The target was RNA pyrophosphohydrolase from Alphaproteobacteria.

Target sequence: MGPMTDKIDLPYRPCVGLMMLNAEGLVFTGRRIDTEAKAWQMPQGGIDPGEDPQSAALRELKEETGTNNVRILAQTSKPVLYDLPSELLGKVWGGRYRGQSMIWFALRFLGQDAEIDITGPHQEFSTWRWSPPAELPDHIVPFKRPVYEKVLREFSHLL

Starting minibinder sequence: MSIKEEVAKRYERILARGEEDSLFFFLMDVYAMLAARIGDSEAFKREFRAFLREFERRWEEARQ

A model of the two together, with the target as the first chain:
Amino acid sequence: MGPMTDKIDLPYRPCVGLMMLNAEGLVFTGRRIDTEAKAWQMPQGGIDPGEDPQSAALRELKEETGTNNVRILAQTSKPVLYDLPSELLGKVWGGRYRGQSMIWFALRFLGQDAEIDITGPHQEFSTWRWSPPAELPDHIVPFKRPVYEKVLREFSHLL
Amino acid sequence: MSIKEEVAKRYERILARGEEDSLFFFLMDVYAMLAARIGDSEAFKREFRAFLREFERRWEEARQ
Repeated sequence: MGPMTDKIDLPYRPCVGLMMLNAEGLVFTGRRIDTEAKAWQMPQGGIDPGEDPQSAALRELKEETGTNNVRILAQTSKPVLYDLPSELLGKVWGGRYRGQSMIWFALRFLGQDAEIDITGPHQEFSTWRWSPPAELPDHIVPFKRPVYEKVLREFSHLL
Repeated sequence: MSIKEEVAKRYERILARGEEDSLFFFLMDVYAMLAARIGDSEAFKREFRAFLREFERRWEEARQ
């Protein structure tokens, strides 16, 4: 049975999320390649073992948008948790996690739109747009709506 | 459009990508789609569990 147990001992998967704001206060969002959902999502990804959250945030931003020309404005005061539905326990991430523990970063984009390039070798988005922050919860997949509502509350002073 | 047709199309895209976040979003998308289509909690659970069994079998085969 190794060190992992089959009870509620499973840890959360450490992740970062990125709210990148342009000069007009609009938020970078993309549509994922791997889904038919008509949803607009802020970039997110896992934190590698031994990687600090801020380094993970900048790495994920660069990988997904082609740029890290940003100023970090804030991060969430404590992780935003998302629990997997019970039917998915053991089915994703090698069965190692009960859900995601997300540290969100608010970033100011300092460049021009031409610097954004979503077409890298690990392309996550099929297209992207600047979205008004208020629309984000209505345009994300339903299971992430509570996460987005909490992120917007946490960063409301920046909006 | 049948559940099998939607699964097969998305499954091929997920295999081509091979990334754990792609798997997570794919399974959550199927979860939400089935919940919306079926509406009956017990019928939904049966369909989702059946989907997971078939998907896991194919996923393991594709990773050999």

All structures and effects on binding described here were computed, and are plausible estimates rather than measurements.

## Trial 1: Glu20Tyr

Against the parent sequence (the best design so far, here the starting one), the Glu20Tyr variant was predicted to lose on affinity. An aromatic ring replaced a carboxylate in the binder's second helix. Neither sequence could be placed reliably on the target, so no contact explained the difference. The substitution was dropped.

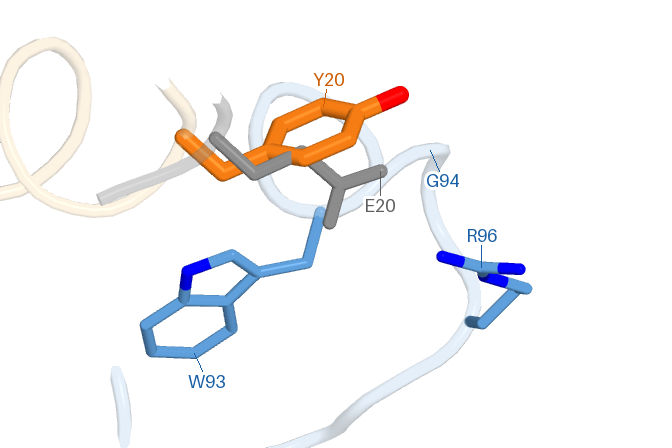
Glu20Tyr near target Trp93, Gly94 and Arg96, with the old side chain in gray, the new one in orange and target residues in blue. Only one of the repeated predictions is pictured each time, with dashes for its possible hydrogen bonds; the text follows the consensus of the predictions, so the two can differ.

## Trial 2: Leu23Lys

What Leu23Lys did was boost predicted binding greatly. The binder, previously of uncertain placement, took up a defined position, with Lys23 in its second helix hydrogen-bonding to the backbone of target Lys91 and resting against target Val92. Lysine offers both a hydrocarbon stem and a donor group that leucine lacks, which may have helped anchor the helix. This variant became the parent sequence.

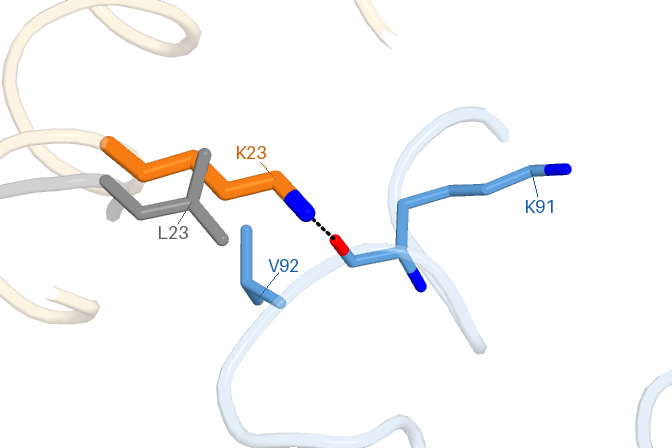
Leu23Lys beside target Lys91 and Val92.

## Trial 3: Leu27Val + Glu56Ser

For the Leu27Val + Glu56Ser variant, the modelled interface bound worse. In the second helix, valine still met target Leu88, but in the third, serine only grazed target Lys91, with which glutamate had formed a salt bridge. Binder Arg13 and Tyr31 also lost hydrogen bonds to the target. Either shortened side chain could have been responsible, and neither was kept.

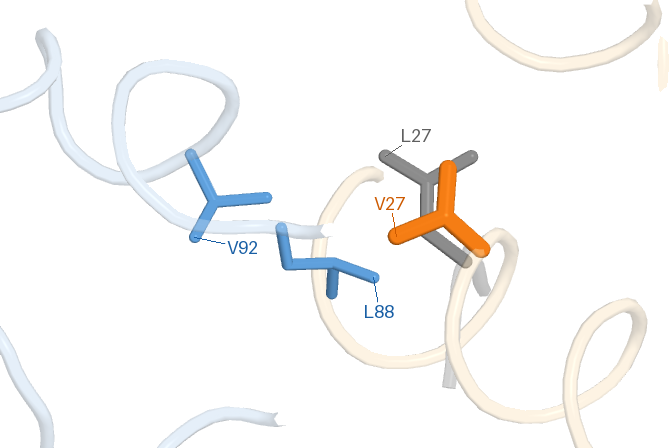
Leu27Val beside target Leu88 and Val92.

## Trial 4: Met28Val

Against the parent sequence, Met28Val lost heavily on predicted affinity. Methionine had reached from the second helix to target Pro85, Leu88 and Phe143, whereas valine met only Phe143. Hydrogen bonds from binder Arg17 and Glu19 to the target also disappeared. A short, branched side chain apparently could not span this hydrophobic patch, and Met28 stayed.

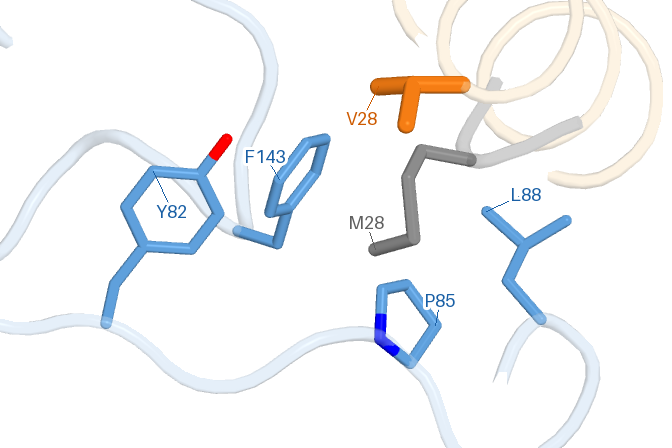
Met28Val among target Tyr82, Pro85, Leu88 and Phe143.

## Trial 5: Phe25Lys

Phe25Lys essentially left predicted binding as it was. The ring, on the second helix, had lain against target Arg32, Gln41, Gln44, Phe143 and Lys144. In a shifted pose, lysine still touched Arg32, hydrogen-bonded to the Gln44 backbone and formed a salt bridge with target Glu64. Polar interactions seemingly made up for lost packing, but the substitution was not adopted.

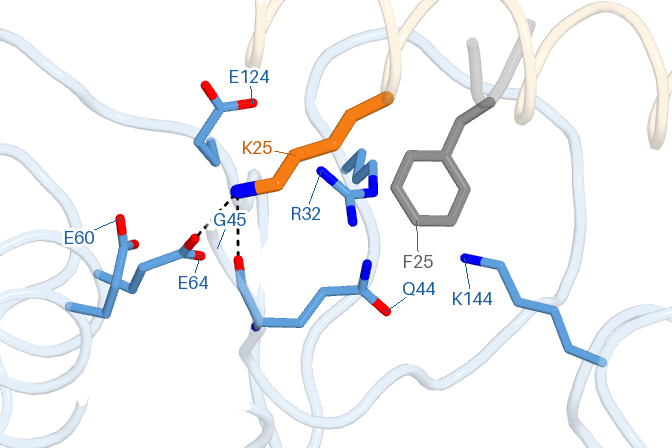
Phe25Lys with nearby target residues, including Arg32, Gln44, Glu64 and Lys144.

## Trial 6: Arg10Ala

With Arg10Ala, the interface was predicted to bind about as well as before. Arginine in the first helix had leaned on target Thr35 and Glu36, and alanine retained the Thr35 contact. The long, charged side chain thus appeared to contribute little in this setting. The parent sequence was unchanged.

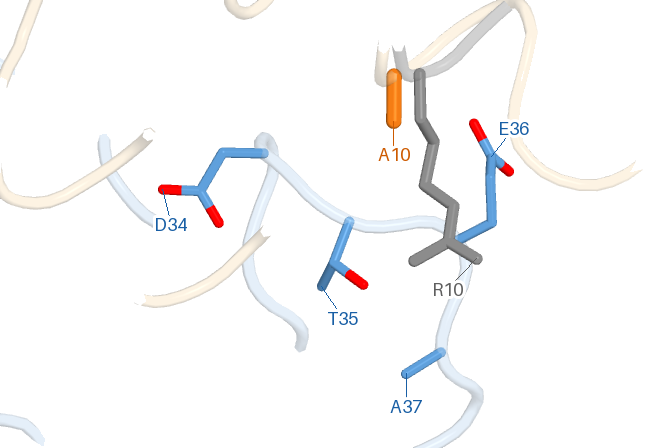
Arg10Ala beside target Asp34, Thr35, Glu36 and Ala37.

## Trial 7: Asp21Gly + Leu52Glu

The Asp21Gly + Leu52Glu variant fell far behind the parent sequence on computed affinity, and its position on the target became uncertain. Asp21, in the second helix, had formed a salt bridge with target Arg13 and a hydrogen bond with target Trp93. Leu52, in the third, had rested against target Lys91. Glycine removed the carboxylate and may have loosened the helix, while glutamate put charge at a packing site. Their effects could not be separated, and both were discarded.

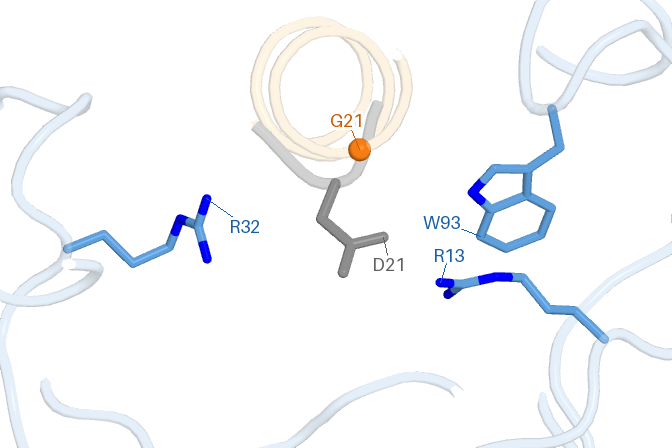
Asp21Gly near target Arg13, Arg32 and Trp93.

## Trial 8: Leu27Val

What Leu27Val did on its own was reduce predicted binding sharply. Valine, like leucine, touched target Leu88, but along the same helix binder Lys23 lost contact with target Val92, and binder Tyr31 lost its hydrogen bond to target Glu87. The shorter, β-branched residue may have altered how the helix sat. Since the loss in trial 3 was milder, Glu56Ser was probably not its cause. Leu27 was retained.

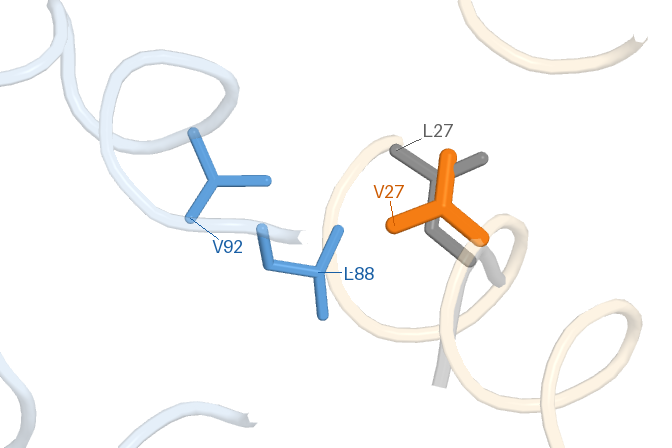
Leu27Val with target Leu88 and Val92.

## Trial 9: Ala32Asp

For the Ala32Asp variant, the modelled interface bound better. Alanine, in the second helix, had made no lasting contact, whereas aspartate reached target Phe143. The larger side chain plausibly extended the interface, and its charge may have suited a target helix that also carries Lys144, although no salt bridge appeared. This variant became the parent sequence.

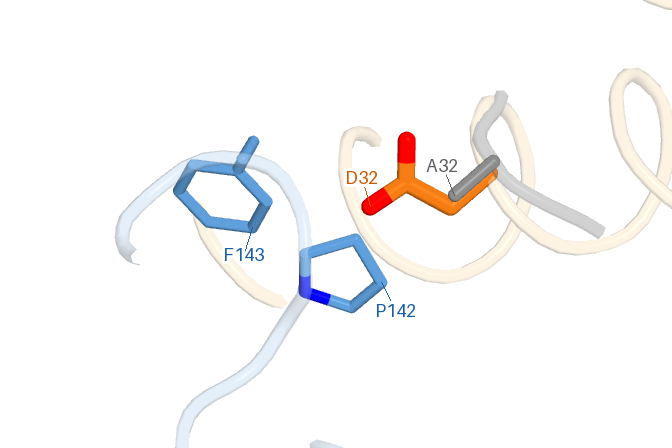
Ala32Asp beside target Pro142 and Phe143.

## Trial 10: Lys9Pro + Arg10Ala

Against the parent sequence, Lys9Pro + Arg10Ala won on predicted affinity. In the first helix, Lys9 had lacked a consistent partner, while proline lay against target Glu36. Ala10 kept arginine's contacts with target Thr35 and Glu36, and a hydrogen bond from its backbone replaced the salt bridge to Glu36, which now paired with binder Arg13.

Compact residues may have let this stretch fit the target loop more closely. Arg10Ala alone had been neutral, but in an earlier parent sequence, so the gain could not be assigned to proline alone. Both substitutions were carried forward.

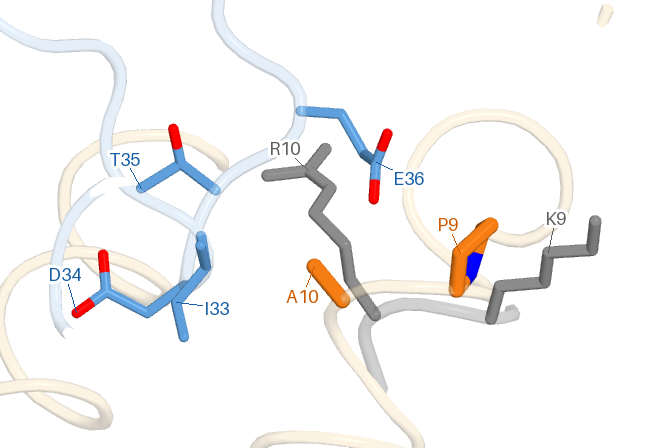
Lys9Pro + Arg10Ala along target Ile33, Asp34, Thr35 and Glu36.

## Trial 11: Glu20Ile

The effect of Glu20Ile was to reduce predicted binding. Glutamate, at the start of the second helix, had both touched target Trp93 and hydrogen-bonded to its backbone. Isoleucine preserved only the packing. Together with the tyrosine result, this suggested that the position needed a well-placed acceptor more than hydrophobic bulk. Glu20 stayed.

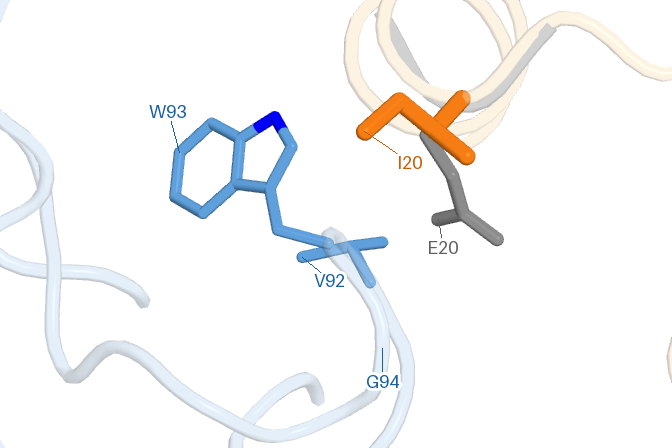
Glu20Ile beside target Val92, Trp93 and Gly94.

## Trial 12: Phe25His

For Phe25His, the computed interface bound much as before. Phenylalanine had contacted target Arg32, Gln44 and Phe143, whereas histidine lay against target Arg32 and Asp34 and hydrogen-bonded to Arg32 and Lys144. As with lysine, this partly polar site seemed to accept polar bonds in exchange for nonpolar surface. The parent sequence kept Phe25.

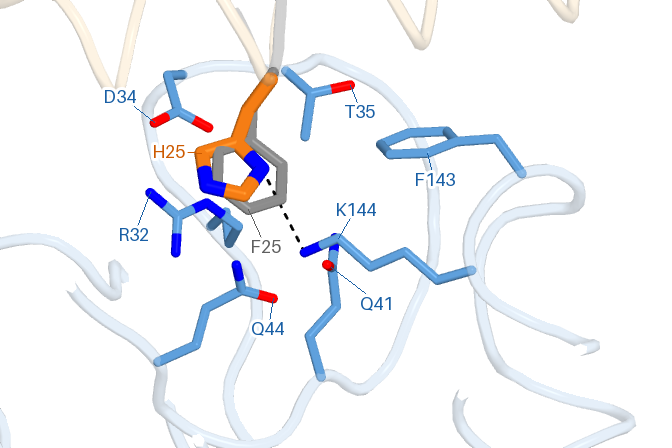
Phe25His among target residues including Arg32, Asp34, Gln44, Phe143 and Lys144.

## Trial 13: Ser22Lys

Against the parent sequence, Ser22Lys lost by a wide margin on predicted affinity. Serine, early in the second helix, had hydrogen-bonded to target Asp34. Lysine gave up that bond and, despite a salt bridge with target Glu124, brought positive charge close to target Arg32. Binder Asp21 also lost its hydrogen bond to target Trp93. Repulsion and crowding probably outweighed the new ion pair, and the substitution was rejected.

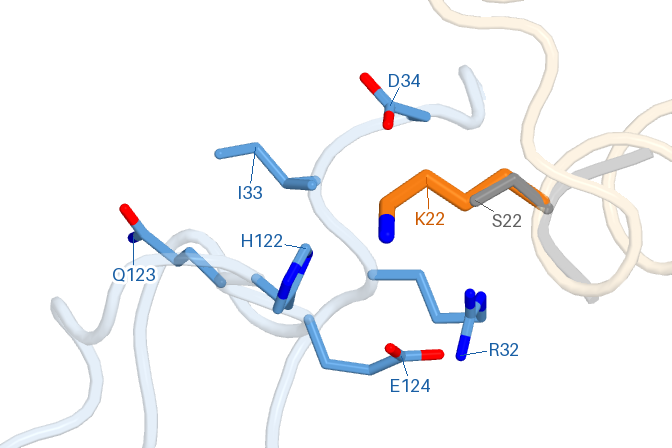
Ser22Lys near target residues including Arg32, Asp34 and Glu124.

## Trial 14: Ser22Arg

Ser22Arg also reduced predicted binding, though less severely. In place of serine's hydrogen bond, arginine formed salt bridges with target Asp34 and Glu124 and bonded to the backbone of target Gln123, yet it too approached target Arg32. The extra interactions may have softened the cost of a large cation without cancelling it. Ser22 stayed.

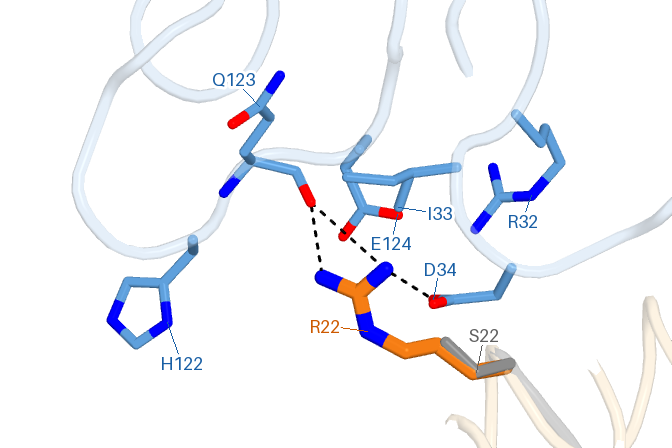
Ser22Arg near target residues including Arg32, Asp34, Gln123 and Glu124.

## Trial 15: Asp29Val

With Asp29Val, the interface was expected to bind about the same. Aspartate in the second helix had rested on target Thr35, while valine merely brushed target Val141 and Phe143. Binder Phe25 gained packing as binder Ala10 lost its hold on target Thr35 and Glu36, changes that may have balanced. The substitution was not kept.

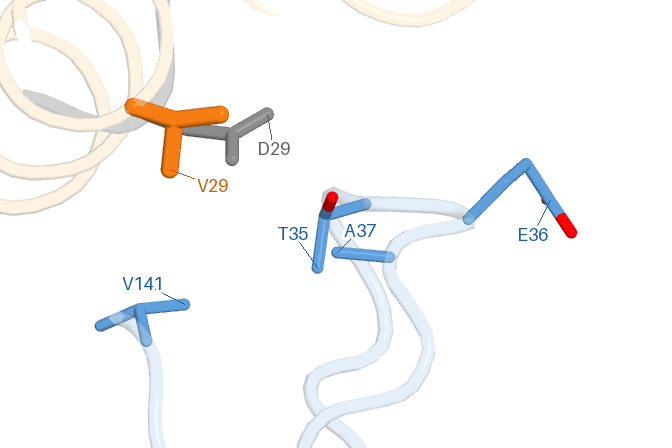
Asp29Val near target Thr35, Glu36, Ala37 and Val141.

## Trial 16: Ala16Asp

Against the parent sequence, Ala16Asp roughly tied on predicted affinity. Neither residue at this first-helix position made a persistent contact with the target, which probably explained the indifference to added charge. The parent sequence stood.

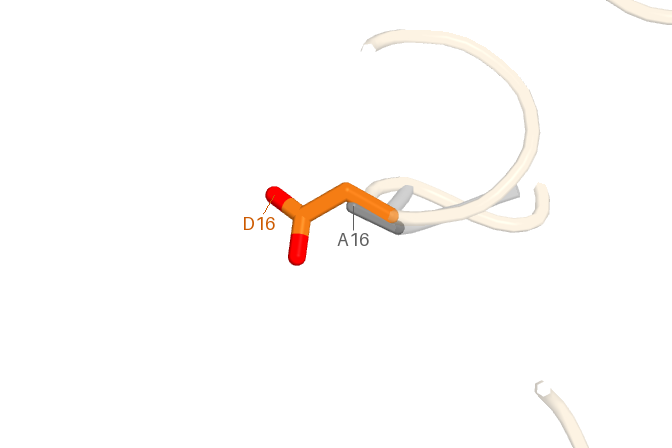
Ala16Asp, with no target residue near enough to be drawn.

## The resulting design

The best design overall carried Lys9Pro + Arg10Ala + Leu23Lys + Ala32Asp. It was predicted to bind far better than the starting sequence, through a confidently modelled interface.

Final sequence: MSIKEEVAPAYERILARGEEDSKFFFLMDVYDMLAARIGDSEAFKREFRAFLREFERRWEEARQ

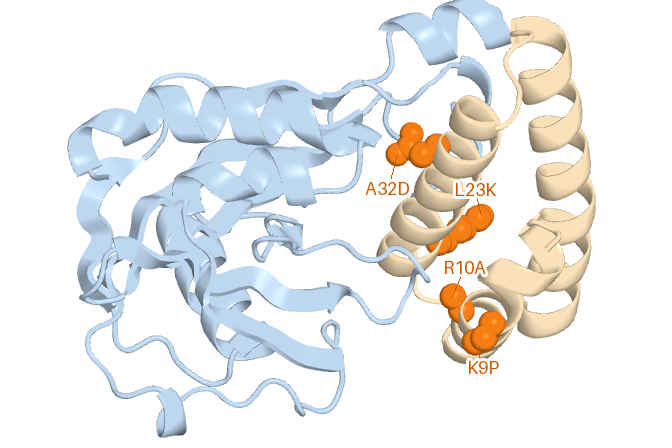
The whole final complex, with the target in pale blue, the binder in pale orange and side chains differing from the start as orange spheres.

## What the target asked of a binder

The predictions favored an interface carried by the binder's second helix. Leu27 and Met28 supplied long hydrophobic side chains to the patch around target Leu88, and valine served poorly at both. Binder Phe24, never varied, nestled among target residues including Tyr82, Trp93 and Phe143. Position 25 was more permissive, accepting phenylalanine, histidine or lysine.

Around this core, the favored residues were polar: Lys23 and Glu20 to bond with the backbone of the target's Lys91–Trp93 loop, a small Ser22 facing target Asp34, and Asp32 beside target Phe143. Binder Asp21, paired with target Arg13, also looked worth preserving, although it was never changed alone. In the first helix, Pro9 and Ala10 together suited the loop around target Glu36.

The predictions argued against shortening binder residues 27 or 28, placing hydrophobic bulk at 20, combining glycine at 21 with glutamate at 52, and putting a long cation at 22, where even new salt bridges did not appear to offset the nearness of target Arg32.